A tyrosine ends the chain of this target, a GIY-YIG homing endonuclease from Prolixibacteraceae, and its exposed ring belongs to a site that mixes nonpolar, basic and acidic side chains. The binder is an antibody Fv. Every structure and binding outcome here is computed, not measured.

Target: MYYSYVVYNLEHHRFHYGVCADIAKTEEAHNEGLIEETKGISPWNMVFHEAHPSKQHAIRRVIFYRTVGGQRFLKRQLHY

Starting design: VH: QVQLVQSGAEVKKPGASVKVSCKASGYTFTDYYIHWVRQAPGQGLEWMGYIDADDGDTSYHQNFKDRVTMTRDTSISTAYMELSRLRSDDTAVYYCARSRLAFLFVSKDIIWGQGTTVTVSS VL: DIVMSQSPSSLSASVGDRVTITCKSSQSLYDKRFKINALAWYQQKPGKSPKLLIYWASRLKSGVPDRFSGSGSGTDFTLTISSLQPEDFATYYCQQSYSDSTFGQGTKLEIK

The two are predicted to dock like this:
């Protein structure tokens, strides 16, 4: 089981999108500075994730999140 | 440098409409929400609704839903609030305010306009 | 609507006094997605726009004196001014922004 996920830093208004196998472990890794793209600021909150049968599906979903349509979808899901 | 500048004071008769403008400068207008908040003389603050400056999506408080319209023009970085069928108890100072998220004033990024006095009298 | 009950409605105090103002919401303001309380405190002087003091219940806005502090979680929130200064006499509002937005009715702080 693979997940496409969104972590958010509310204080700095920064989003990061990724693929993982373990939601809780990945959120912890972001907050411990173990992930280069989010290192240096905290806290990061796992605000959204979707399950996928394969890593390729999850990667494709992360690409969608970065599009205009994906951004509008996430706004609606998160009510932000 | 970041600021919201509102249109000038208005005097209206009951039954008329008023349209207040809020011009943004010093930041990327489409990255933020614009909220509208009013304050009757000697009274507290009353949230009216917001507009997403990017796509024009709106959310209105129940008390204003039937009479308020919020719009924006991204080409001039300006938001508008129009209140129709004015009554004397609509006399107030009307403020626009910027927020990063739909949650009004969730973060330190809040900026308030200077206010627009609208007087509704016979 | 989430109802915001602010207490007291008015308060007379002297320079140097410690002041507390409370705000209660009709439902929890804790947002589990963002792990914050959607509660802010404002100061407003006559003829001026509201000035943000505290956001997310307890975060001090940059440039606001540290004699101001906010506390509380869920439904009960407090603004504290540890030692009043002459410039602190104003009206104070709490605001929730959890679902839509609602302000408390305000607390007018006056010189005794």

Numbering is sequential along each chain. Binder residues are marked heavy or light, and unmarked residues are the target's. Each trial edits the best design so far, called the incumbent.

What do heavy D57Y and light W56V do together? The CDR-H2 aspartate has no stable partner, while the CDR-L2 tryptophan rests against L10 and E11.

Prediction: The pair outperforms the start in silico and becomes the incumbent. The tyrosine lies against R76, which also gains bonds to heavy Y33 and heavy D52, and the R72 salt bridge passes from heavy D55 to heavy D54. The valine only grazes L10. Better engagement of R76 may outweigh the lost contact at L10, though this trial cannot separate the edits.

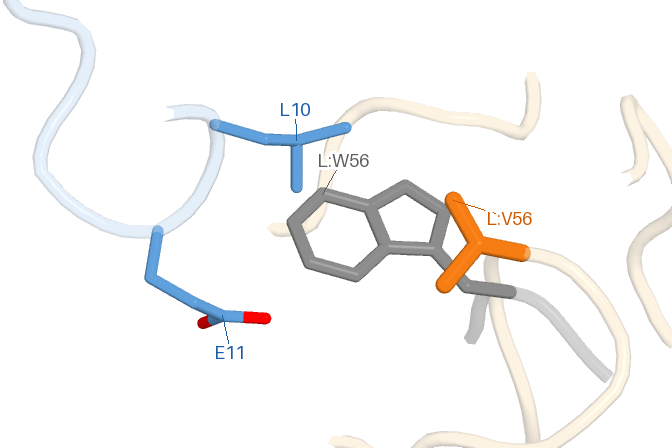
Light W56V beside L10 and E11, with the old side chain gray, the new one orange and target residues blue. The close-ups each come from a single predicted structure, whose polar contacts are dashed; some don't hold up in repeat predictions, and the text doesn't count them.

Does heavy F103Y matter, adding a hydroxyl to a CDR-H3 ring that just brushes H79 and Y80?

Prediction: Computed affinity is essentially unchanged, and the incumbent stays. The tyrosine's contacts remain faint, suggesting that its hydroxyl finds no useful partner.

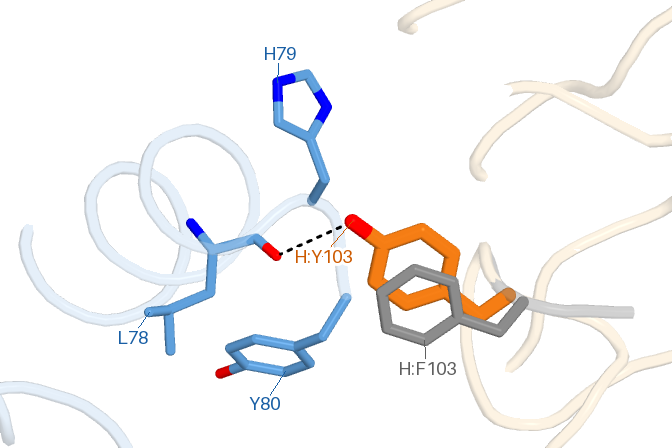
Heavy F103Y with L78, H79 and Y80.

How do heavy D54E and heavy R100Y fare? The CDR-H2 aspartate forms a salt bridge with R72, and the CDR-H3 arginine leans on H13.

Prediction: The pair underperforms in silico and is dropped. Both new residues keep those partners, but heavy Y33 loses its hydrogen bond to R76. Either the longer acid or the missing arginine could be responsible.

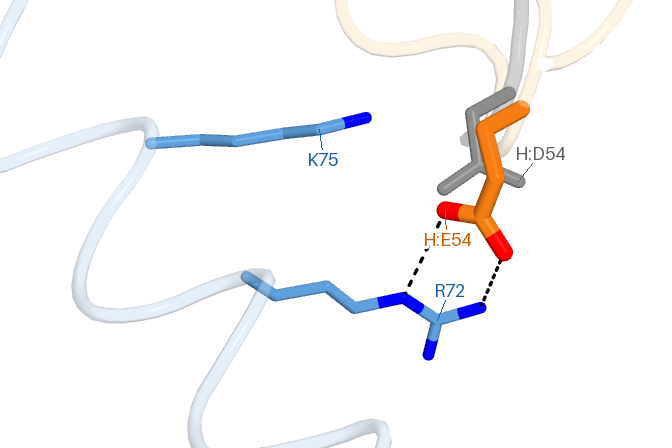
Heavy D54E with R72 and K75.

What follows from light K35H, where the CDR-L1 lysine pairs with the charge of E27?

Prediction: Modelled affinity falls, so the lysine stays. Histidine touches N45 but forms no salt bridge, probably because it is shorter and mostly neutral.

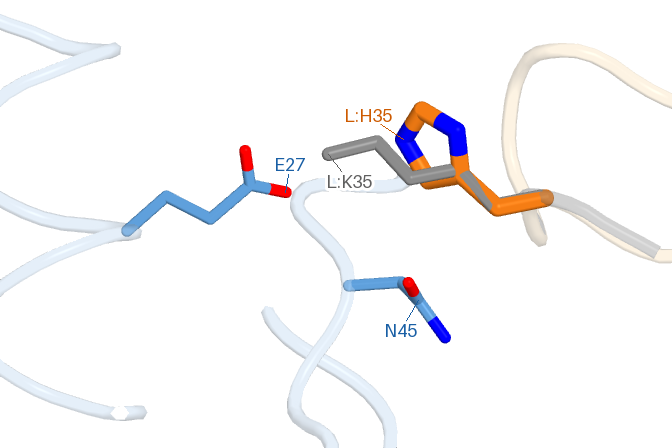
Light K35H with E27 and N45.

What about heavy A102P, at a CDR-H3 alanine that scarcely reaches H79 and Y80?

Prediction: The edit is computed to be neutral and is not kept. Proline settles against H79 while heavy Y33 loses its bond to R76, and the two effects may cancel.

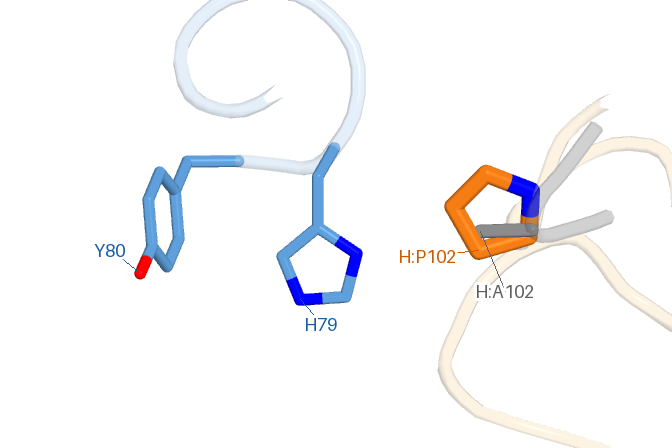
Heavy A102P with H79 and Y80.

How does heavy L101P compare, replacing the neighboring leucine that lies against Y80?

Prediction: It is predicted to improve binding and joins the incumbent. The contact moves from Y80 to K75. Proline restricts the backbone, so it may hold CDR-H3 in a shape that suits this target helix.

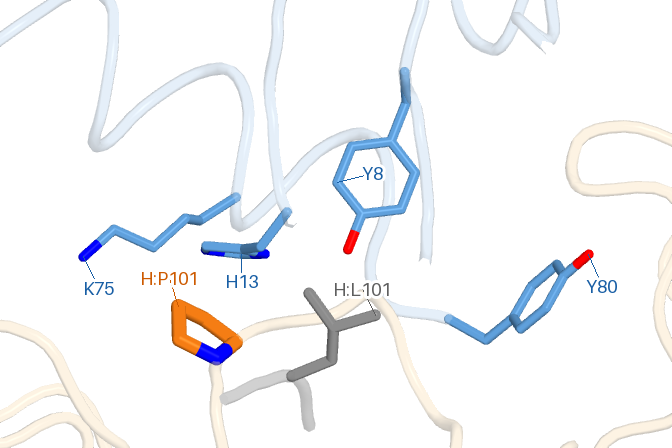
Heavy L101P with Y8, H13, K75 and Y80.

What happens with heavy L104I and heavy F105R, whose original CDR-H3 side chains touch H79 and L10, respectively?

Prediction: The combination is computed to be unfavorable and is discarded. Isoleucine still meets H79, while arginine leaves L10 and hydrogen bonds to the backbone of H79 and Y80. Those bonds may not repay the lost nonpolar contact, although isoleucine's branching could also contribute.

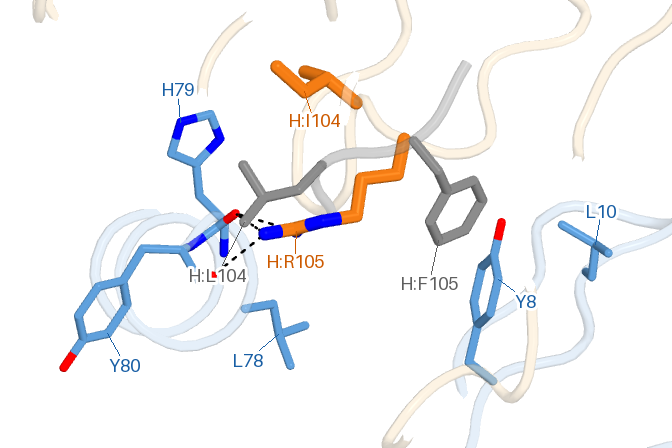
Heavy F105R and heavy L104I with Y8, L10, L78, H79 and Y80.

What is the effect of heavy R100H alone, at the arginine resting on H13?

Prediction: Expected affinity falls sharply, and the arginine stays. Histidine still touches H13, and contacts even appear elsewhere, including a hydrogen bond from heavy D109 to H13. The contacts do not explain the drop. Arginine's charge or reach may matter, which would also fit the earlier pair containing heavy R100Y.

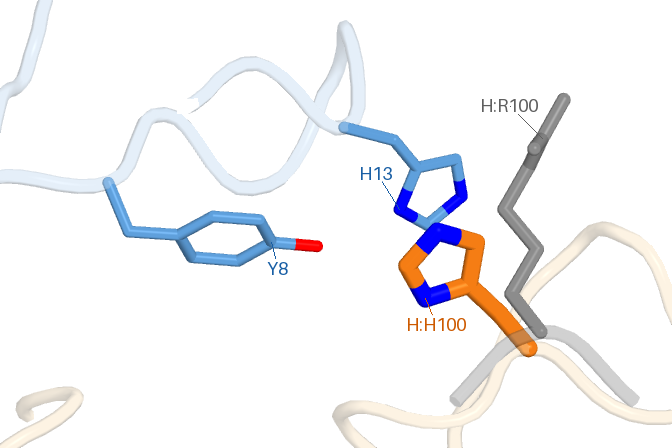
Heavy R100H with Y8 and H13.

What does one extra methylene do in heavy D52E, where the CDR-H2 aspartate forms salt bridges with K75 and R76?

Prediction: The edit is predicted to impair binding severely and is rejected. Glutamate holds only K75. Heavy Y33 and heavy Y57 also let go of R76, and heavy P101 leaves K75. Since the charge is the same, this network seems to depend on side-chain length.

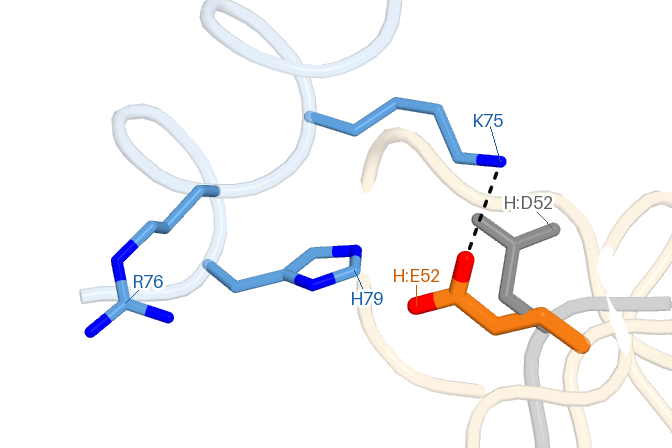
Heavy D52E with K75, R76 and H79.

What if heavy L104I comes with heavy F105P, again replacing the residues that meet H79 and L10?

Prediction: This version underperforms the incumbent in silico, and neither edit is kept. Isoleucine shifts to Y8 and L10, while proline makes no lasting contact. Both pairs tried here remove the phenylalanine and introduce isoleucine, so either change could carry the cost.

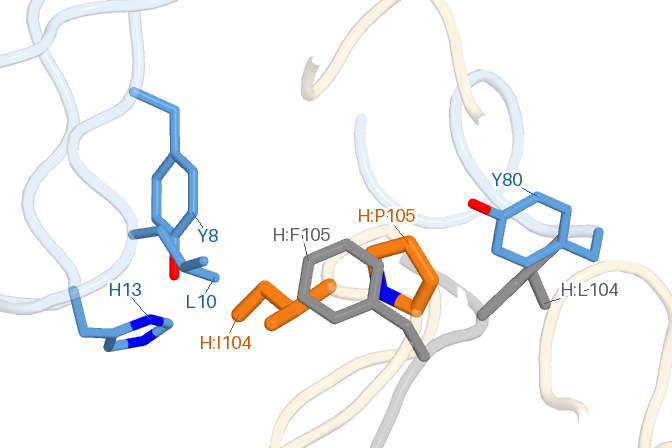
Heavy L104I and heavy F105P with Y8, L10, H13 and Y80, the old binder laid onto the new pose.

How does heavy A102P behave next to heavy P101, now that the alanine has no steady partner?

Prediction: Computed affinity rises, and the edit is carried forward. The proline nestles against L78, heavy F103 gains contact with L10 and Y80, and light R33 bonds to the backbone of Q77. Adjacent prolines may shape the loop together, which would explain why the same edit is neutral beside leucine.

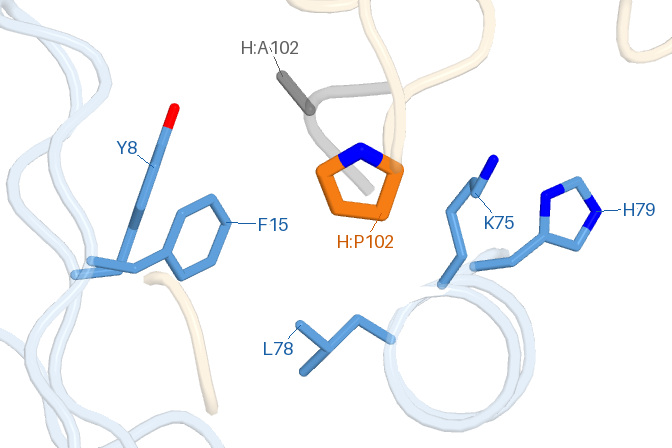
Heavy A102P with Y8, F15, K75, L78 and H79.

What comes of heavy Y57D, restoring the starting residue where tyrosine lies along R76?

Prediction: The reversal is computed to be unfavorable, so tyrosine remains. Aspartate finds no stable partner, and R76 loses its bonds to heavy Y33 and heavy D52. Tested alone, the ring appears to position R76 for its neighbors in a way another negative charge does not.

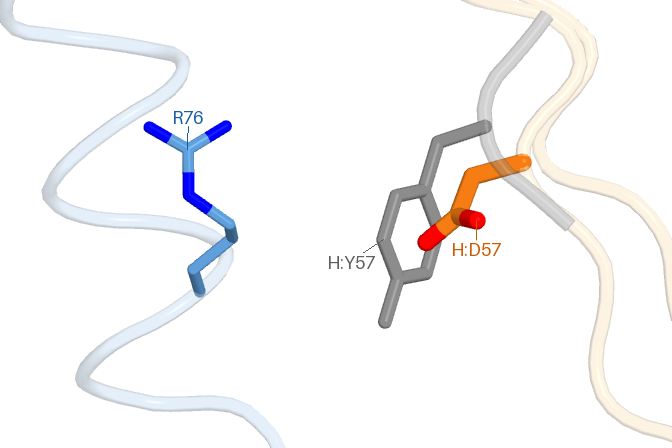
Heavy Y57D with R76.

Where do heavy Y33E and light K35Y lead? The CDR-H1 tyrosine hydrogen bonds to R76, while the lysine pairs with E27 and touches N45.

Prediction: Modelled affinity falls steeply, and the incumbent stands. Glutamate bonds to H79 instead of R76, and the new tyrosine keeps only N45. Losing the E27 bridge probably contributes, as with light K35H, but each edit's share is unknown.

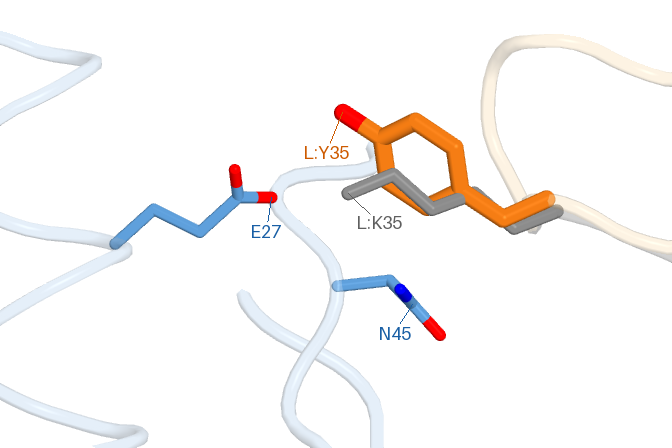
Light K35Y with E27 and N45.

How does the design respond to heavy Y50F with heavy D52Y? In CDR-H2, the tyrosine touches H79 and the aspartate bridges K75 and R76.

Prediction: It underperforms by a wide margin in silico, and both edits are dropped. Phenylalanine preserves the H79 contact. The new tyrosine touches and hydrogen bonds to K75, but the aspartate's salt bridges vanish, as do the links from heavy Y33 to R76 and heavy D54 to K75. Given heavy D52E, losing the aspartate is the likelier cause, though it is not isolated here.

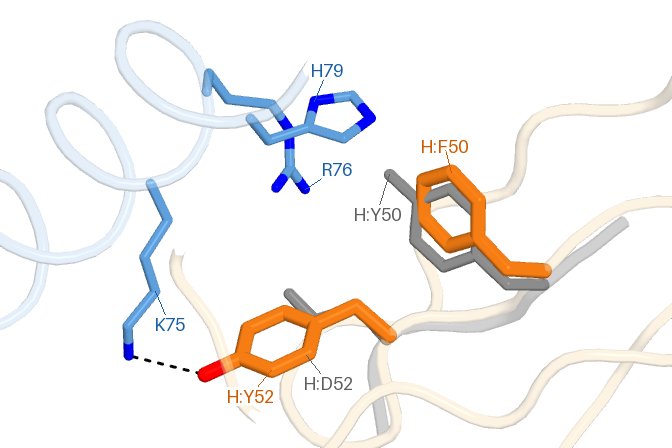
Heavy D52Y and heavy Y50F with K75, R76 and H79.

What does light D31Y bring, at a CDR-L1 aspartate sitting against Y80?

Prediction: It is computed to be strongly unfavorable and is not adopted. Tyrosine hydrogen bonds to the backbone of H79, and other backbone bonds appear, but heavy F103 loses L10 and Y80. The larger ring may disturb nonpolar packing that is worth more than the added bonds.

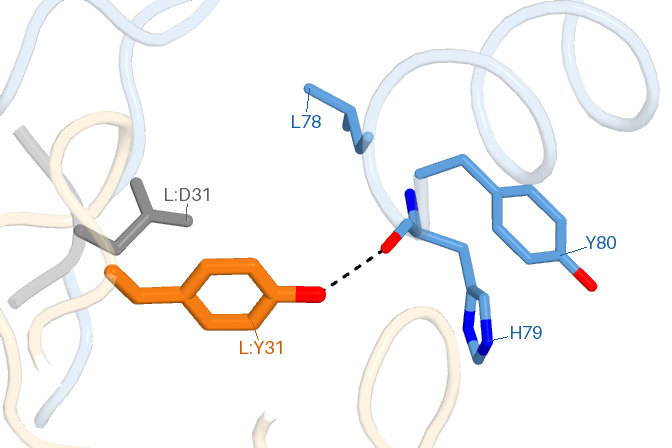
Light D31Y with L78, H79 and Y80.

The best design overall carries heavy D57Y, heavy L101P, heavy A102P and light W56V. It far outperforms the start in silico, and its interface is predicted with confidence.

Final design: VH: QVQLVQSGAEVKKPGASVKVSCKASGYTFTDYYIHWVRQAPGQGLEWMGYIDADDGYTSYHQNFKDRVTMTRDTSISTAYMELSRLRSDDTAVYYCARSRPPFLFVSKDIIWGQGTTVTVSS VL: DIVMSQSPSSLSASVGDRVTITCKSSQSLYDKRFKINALAWYQQKPGKSPKLLIYVASRLKSGVPDRFSGSGSGTDFTLTISSLQPEDFATYYCQQSYSDSTFGQGTKLEIK

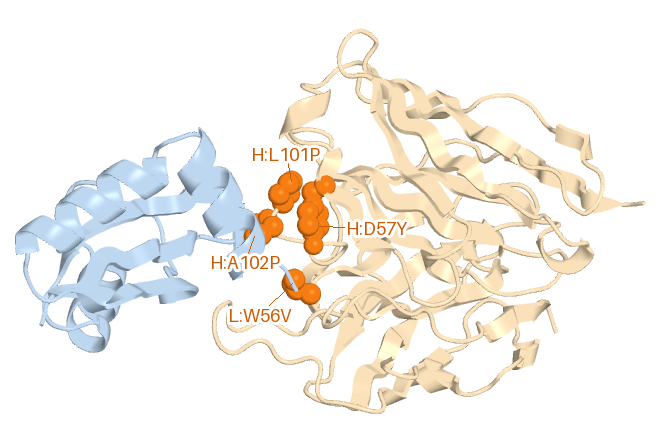
The final complex, with the target pale blue, the binder pale orange and side chains that differ from the start as orange spheres.

Against the target's basic R72, K75 and R76, the predictions favor short acids, especially heavy D52, supported by tyrosines at heavy 33 and heavy 57. In CDR-H3 they favor arginine at heavy 100 beside H13, and prolines at heavy 101 and heavy 102, with heavy F103 meeting Y8, L10 and Y80. The target's acids are matched by long positive side chains: light K35 for E27, and the untested heavy K108 and light R59 for E11. The predictions argue against enlarging heavy D52 or light D31, replacing heavy R100 or light K35 with rings, and exchanging heavy L104 and heavy F105 together, even when new hydrogen bonds appear.